# Redesigning a two-helix face against an arabinose-binding domain, swap by swap

The target is the alpha-L-arabinofuranosidase B arabinose-binding domain-containing protein from Actinomycetes, possibly one domain of it.

Target sequence: MTRRPADGTPNFGIPVADGVTPYRLRSHNVADRYIRHWEFRGRIDANVTAPADSQFRIVTGLAGTGTVSLESTSNPGYYLRHKNYEIWVERNDGSTLYRNDASFFRPAGLADSTGVSFESFNFAGRYLRHDEQLLYVQVPSTATDRADATFHLE

Starting minibinder, 69 residues: MTKYEELKEMIKEFNEHYKEISSKYVDEKEREELLARQFYRGANQMLAFFKENGLDLAEFIEIFKEVIQ

The predicted pose of the binder on its target:
Amino acid sequence: MTRRPADGTPNFGIPVADGVTPYRLRSHNVADRYIRHWEFRGRIDANVTAPADSQFRIVTGLAGTGTVSLESTSNPGYYLRHKNYEIWVERNDGSTLYRNDASFFRPAGLADSTGVSFESFNFAGRYLRHDEQLLYVQVPSTATDRADATFHLE
Amino acid sequence: MTKYEELKEMIKEFNEHYKEISSKYVDEKEREELLARQFYRGANQMLAFFKENGLDLAEFIEIFKEVIQ
Repeated sequence: MTRRPADGTPNFGIPVADGVTPYRLRSHNVADRYIRHWEFRGRIDANVTAPADSQFRIVTGLAGTGTVSLESTSNPGYYLRHKNYEIWVERNDGSTLYRNDASFFRPAGLADSTGVSFESFNFAGRYLRHDEQLLYVQVPSTATDRADATFHLE
Repeated sequence: MTKYEELKEMIKEFNEHYKEISSKYVDEKEREELLARQFYRGANQMLAFFKENGLDLAEFIEIFKEVIQ
């Protein structure tokens, strides 16, 4: 776990995985866009008029071991998961494979420590990131890659 | 999907990502660190799968050989 450990003090600046509060995930480098799903594909968009499409609950990771999973508010039981390196919102089928694909470590943002990044539980070094509008998991190699993988919880 | 089919897919995905790290990264130190981390995570995921599903080591080895060939 690369997240700052709790010390008993409330952390008002960094939301925790309480499983209830819906969060939006604003792109660090395309600041008017938020992670959302459209036809189950993960992407970033501005002006998401159906708010639940860009709202996710941060839950204890389905694979456990200090990870989180991102549950769609508009589709309970569906999580952001990687499949063929793309990010989709898909129904949890109960398999170990799905649970691993839907689990991420949440370190400090790679481009901005006040934000967050999401490292794949099962694909070490791959982070959830946008490439233009679509979301993928990819190993970052440039400053732009790290910015593409940095998000701010709102 | 059966437990064995699921395990085969997990091993296949692990192997594919391992190969991509091996071929994509030019910096030797970064590549070695990622490969070691991926191997460690893969081993832990397989052990967790065994505990959850009751597969024994002999079955795992045979499945692993089948997928990696």

Nobody has made or tested any of these binders: every structure and every binding effect below is a computed prediction.

## Positions 13 and 49

The first candidate carried E13Q, in helix 1 of the binder. The starting design had no pose the model could commit to, so what E13 touched can't be said. The candidate was predicted to bind about as tightly as the start, which therefore stayed on as the template, meaning the best design so far. In the candidate's own pose, Q13 rested on the target's F123. The swap removes a negative charge and keeps a similar size, which may be why so little changed.

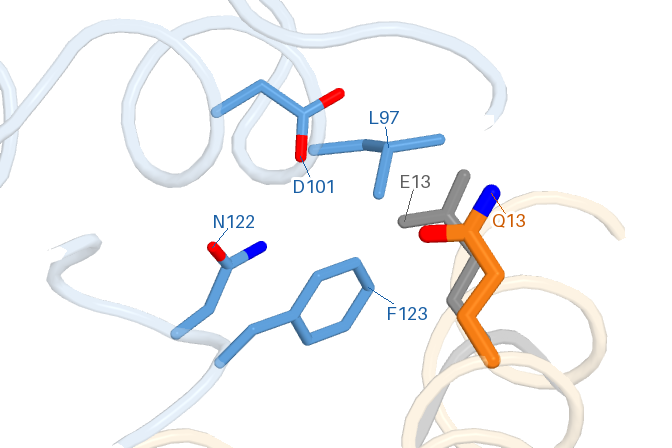
E13Q on the binder (old side chain gray, new one orange), with target residues L97, D101, N122 and F123 in blue. The close-ups each come from a single predicted structure, whose polar contacts are dashed; a bond that most other predictions lack is treated as absent in the text.

Next came F49H, in helix 2. The old contacts of F49 were again unreadable. This candidate was predicted to bind more tightly than the start, and it became the template. Yet H49 held no lasting contact with the target, so the contacts offer no explanation. Histidine is more polar than phenylalanine, but how that helped is not visible.

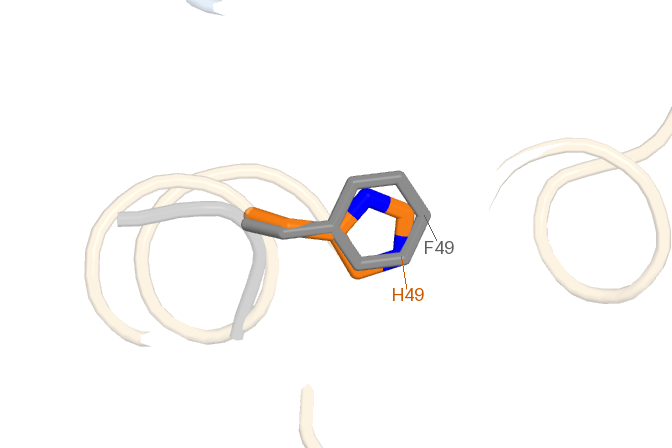
F49H, with the old binder laid onto the new pose; no target residue is close enough to be drawn.

## Helix 1 along F123, R126 and V139

With H49 in place, the template's contacts could be read. The next candidate combined F14D + E20M + K24Y in helix 1 with E52D in helix 2. F14 had lain against the target's F123. E20 had formed a salt bridge with R126 and touched V139, which K24 also covered. E52 had hydrogen-bonded to T96, through both its backbone and its side chain, and paired with R99. The candidate was predicted to bind far more weakly, and the template stood. Its pose was too uncertain to read. Four swaps arrived together, so none can be blamed alone, though E20M did remove the negative charge facing R126, a plausible part of the loss.

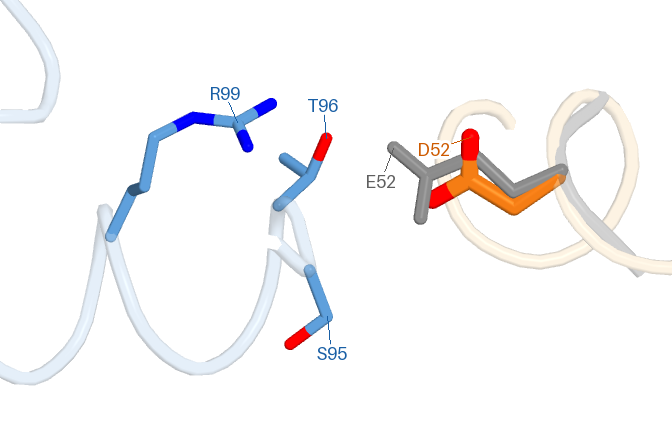
E52D, with the variant laid onto the earlier design's pose, near target residues S95, T96 and R99.

F14L then tested position 14 by itself, replacing the phenylalanine that sat on F123. The predicted binding was weaker, so F14 stayed. No reliable pose came back to show where L14 went. Leucine is greasy but smaller and has no ring, so it may have covered F123 less well in this template.

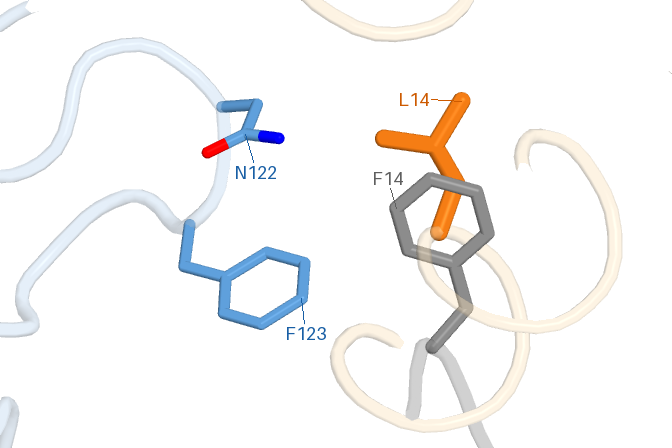
F14L, beside target residues N122 and F123.

The following candidate joined F14L + E20R + K24Q in helix 1 to E30R in helix 2. The first three positions had the contacts already described, with F123, R126 and V139; E30 had no lasting contact. This combination was predicted to bind far more weakly and was dropped. Its pose, too, was unreadable. E20R sets a positive charge where the template had a negative one facing the target's positive R126, and repulsion there may have contributed, but the swaps can't be separated.

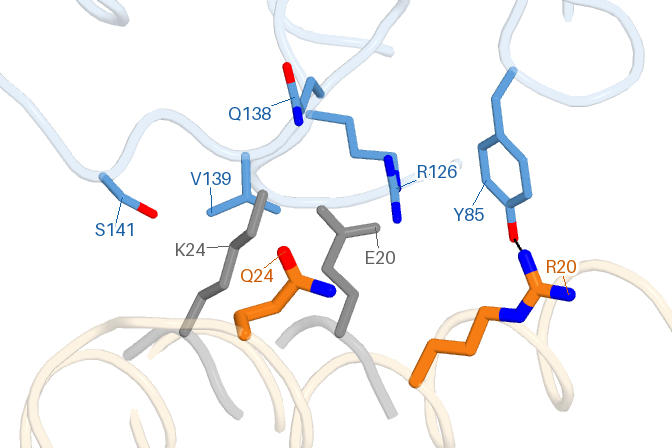
E20R and K24Q, near target residues Y85, R126, Q138, V139 and S141.

H17N changed the middle of helix 1. H17 had been busy: its side chain hydrogen-bonded to R126 and to the backbone of A124 and packed against F123 and R126, while its own backbone hydrogen-bonded to Y85. The candidate was predicted to bind far more tightly and became the template. N17 kept every one of those contacts except the backbone bond to Y85. Around it, E16 picked up a hydrogen bond to Y85, I21 settled on A124, and Y25 bonded to the backbone of G125. Asparagine is smaller than histidine yet can still hydrogen-bond, which may have let the neighbors engage.

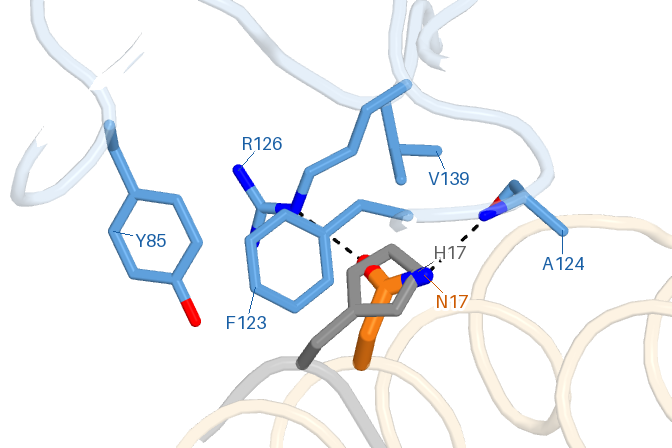
H17N, with target residues Y85, F123, A124, R126 and V139.

## Helix 2 and the loop, beside E119 and F121

R37K kept the positive charge at a helix 2 position where arginine had formed a salt bridge with the target's E119 and lain on A124. This candidate was predicted to bind far more weakly, so R37 remained. K37 lost the salt bridge and only grazed A124, while the binder's R41 moved onto F105. Both side chains are positive, so charge alone doesn't account for the drop; the lost pairing with E119 is the likelier reason.

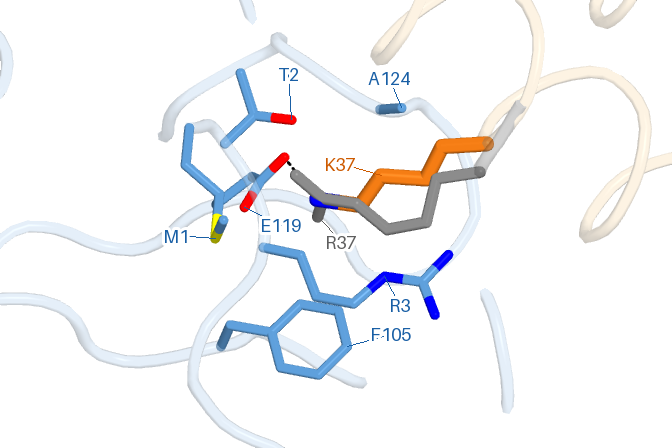
R37K, with target residues M1, T2, R3, F105, E119 and A124.

Another four-part candidate followed: F14I + K24Y in helix 1, Y25Q in the loop between the helices, and R41F in helix 2. In the template, F14 covered N122 and F123, K24 covered V139, Y25 touched G125 and V139 and hydrogen-bonded to the backbone of G125, and R41 lay on F121. The group was predicted to bind far more weakly, leaving the template unchanged. I14 made only slight contact with N122 and F123, and Q25 moved to S141. Y24, however, stayed on V139 and added a hydrogen bond to R126, and F41 spread over N100, F121 and N122. The thinner cover at position 14 may have hurt, but nothing here isolates it.

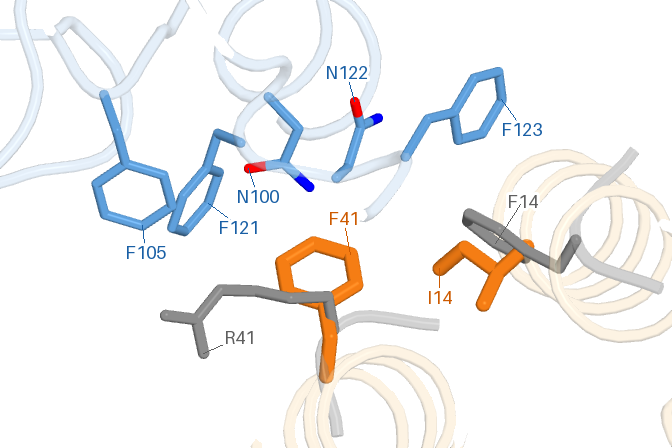
R41F and F14I, with target residues N100, F105, F121, N122 and F123.

## The edge at N84 and Y85, and helix 2 again

E13Q returned, now on the template carrying H49 and N17, where E13 rested on F123. This time the candidate was predicted to bind more tightly, and Q13 was carried forward. It stayed on F123, reached Y85 as well, and hydrogen-bonded to N84. Losing the negative charge may have made it easier for the side chain to settle on this mostly uncharged patch.

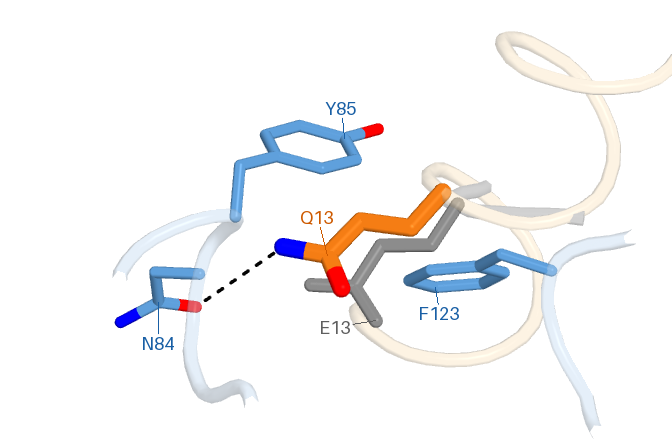
E13Q on the later template, with target residues N84, Y85 and F123.

The next candidate grouped Y25V in the loop with R37K + R41V + F50A in helix 2. Y25 had its bond to the G125 backbone and its packing on G125 and V139; R37 had its salt bridge with E119 and its contact with A124; R41 sat on F121; F50 had no lasting contact. Together they were predicted to bind more tightly, and all four entered the template. V25 kept only a trace of contact with V139, and A50 touched nothing steadily. K37 now held the salt bridge with E119 and packed on F105 and A124, while V41 covered F121 and N122. E20 also came to rest on R126. The preserved salt bridge may be what separates this lysine from the earlier one, but the credit belongs to the group.

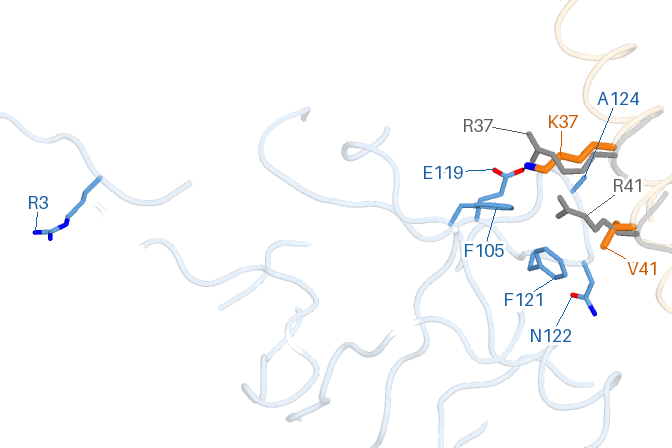
R37K and R41V, with target residues R3, F105, E119, F121, N122 and A124.

## F123 and F121 revisited

F14L was tried again on the new template, where F14 packed against N122 and F123. The prediction was level with the template, which was kept. L14 held on to F123 but left N122; E20 lost its packing on R126, and Q45 lost its contact with N100. The earlier penalty for leucine did not recur, perhaps because the surrounding contacts now carry more of the interface.

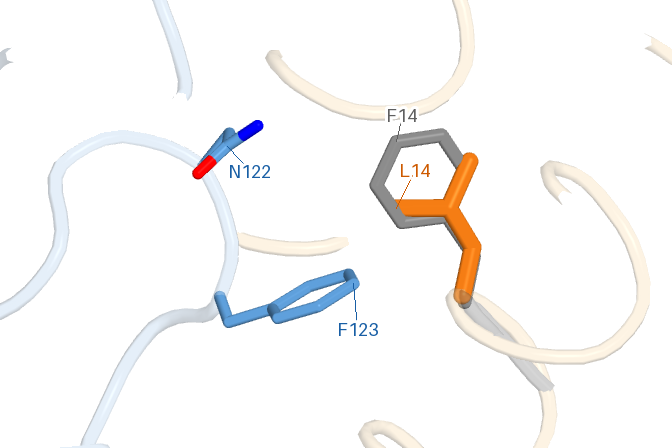
F14L on the later template, with target residues N122 and F123.

V41I made a small change in helix 2, where V41 lay on F121 and N122. The predicted binding was essentially unchanged, and valine stayed. I41 covered the same two residues. Both side chains are branched and greasy, and the slightly larger one seems to have added nothing.

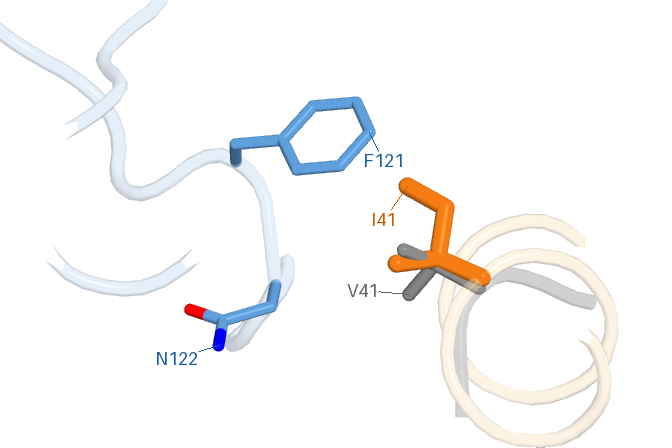
V41I, with target residues F121 and N122.

F14K put a positive charge at position 14 in place of the ring on N122 and F123. It was predicted to bind far more weakly, and F14 was retained. The model gave no dependable pose for K14. A charged side chain is probably a poor substitute beside the greasy ring of F123.

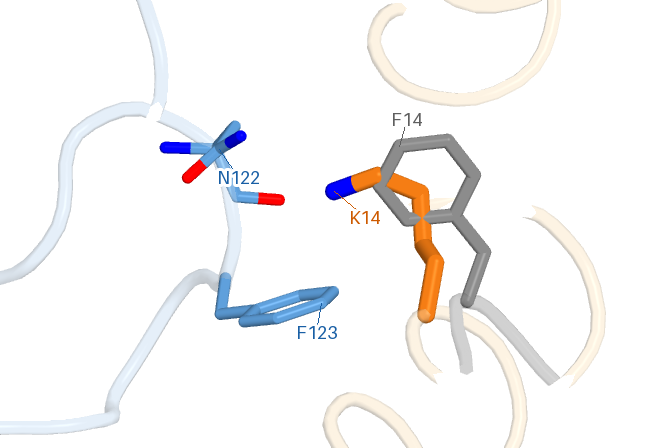
F14K, with the variant laid onto the earlier design's pose, near target residues N122 and F123.

F14N offered a polar but uncharged side chain at the same spot, again replacing the contacts with N122 and F123. This candidate came out on a par with the template, which did not change. N14 had only a faint touch on F123, and Q45 let go of N100. In exchange, E20 hydrogen-bonded to the backbone of V139 and Q38 moved onto F123. Those gains may have offset the losses, and being neutral may be what spared N14 the fate of K14.

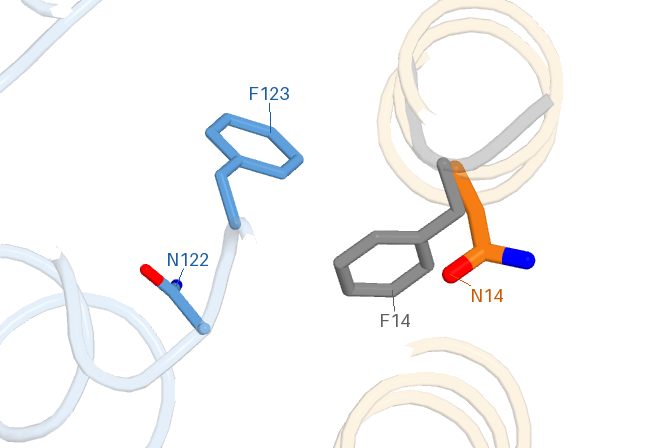
F14N, with target residues N122 and F123.

## From Y85 to V139

N17Y enlarged position 17, where N17 packed on F123 and R126 and hydrogen-bonded to R126 and the A124 backbone. The candidate was predicted to bind far more weakly, so asparagine stayed. Y17 kept the A124 bond and touched Y85, F123 and R126, but lost the hydrogen bond to R126. The whole pose shifted: E6 now bonded to T96, while Q13 let go of N84 and Y85, and F14 of F123. Tyrosine is much bulkier, and making room for it may have displaced the helix.

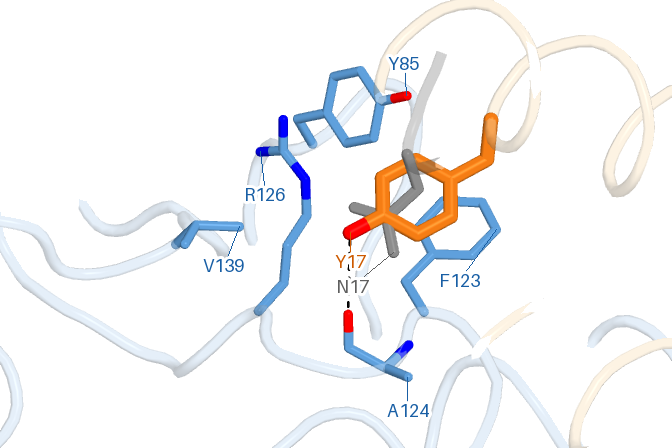
N17Y, with target residues Y85, F123, A124, R126 and V139.

Q13L removed the polar end of the side chain that bonded to N84 and rested on Y85 and F123. Its predicted binding matched the template's, and Q13 was kept. L13 still covered Y85 and F123, and its backbone hydrogen-bonded to Y85. E20 and K24 each gained a hydrogen bond to the backbone of V139, though E20 left its packing on R126. Greasy contact with the two rings may have made up for the lost bond to N84.

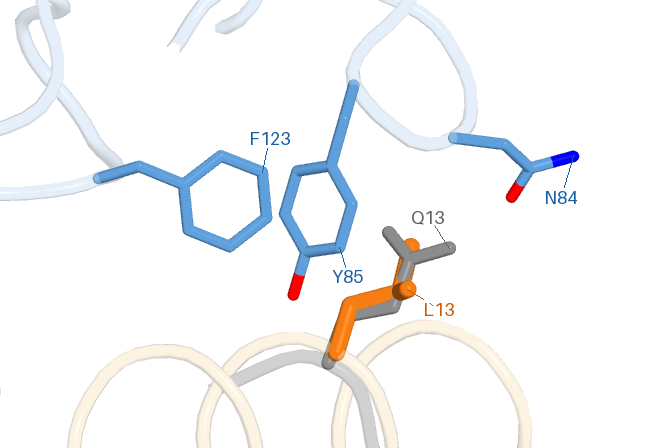
Q13L, with target residues N84, Y85 and F123.

K24E reversed the charge near the end of helix 1, where K24 lay along V139 and S141. This candidate was predicted to bind far more weakly, and the template held. E24 found no lasting contact, and the pose moved: M1 reached L97 and E6 bonded to T96, while Q13 lost N84 and Y85, and F14 lost F123. Glutamate is shorter as well as oppositely charged, so it probably couldn't replace lysine's cover over V139.

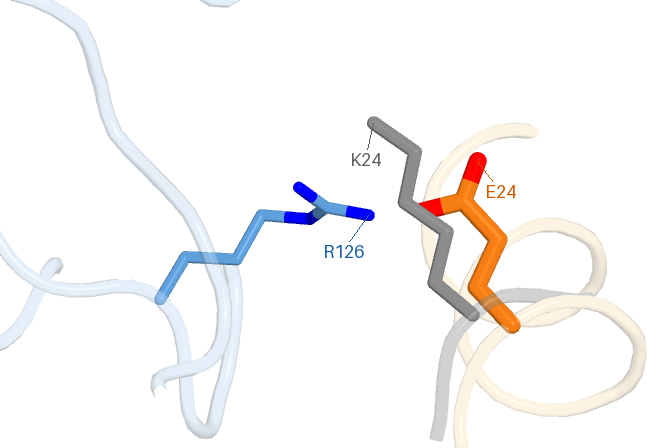
K24E, with the old binder laid onto the new pose, near target residue R126.

## The finished binder

The best design overall was therefore the template set by the Y25V + R37K + R41V + F50A candidate. It differs from the start by E13Q, H17N, Y25V, R37K, R41V, F49H and F50A, and is predicted to bind far more tightly, through an interface the model is confident in.

Final sequence: MTKYEELKEMIKQFNENYKEISSKVVDEKEREELLAKQFYVGANQMLAHAKENGLDLAEFIEIFKEVIQ

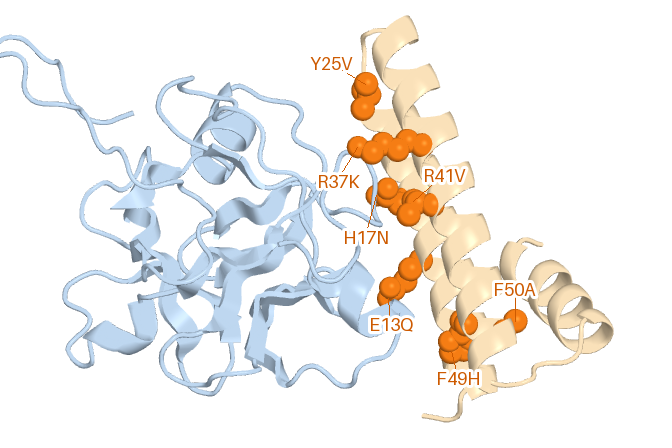
The whole final complex, with the target in pale blue, the binder in pale orange, and the side chains that differ from the start as orange spheres.

## What this target wants from a binder

The predictions favor a helix 1 that follows the target from N84 and Y85, past F123 and R126, to V139. Position 17 wants a small side chain that hydrogen-bonds: asparagine beat histidine, and tyrosine did badly. Position 13 favors a neutral side chain over Y85 and F123, with glutamine and leucine about equal. Position 14 accepted phenylalanine, leucine or asparagine in the later template, but lysine was strongly disfavored. Position 24 should stay lysine: glutamate alone was costly, and tyrosine and glutamine appeared only in groups that failed. E20, facing R126, is worth keeping, though its replacements were never tested alone.

On helix 2, position 37 needs a positive side chain that truly reaches E119, since lysine was poor when it missed and acceptable, in a group, when it connected. Position 41 suits valine or isoleucine over F121 and N122; phenylalanine there was tried only in a losing group. E52 bonds to T96, and its one replacement also came in a group. The gain from F49H remains unexplained by contacts. Above all, the predictions advise against charge beside F123, bulk at position 17, and swaps that pull helix 1 away from N84, Y85 and F123.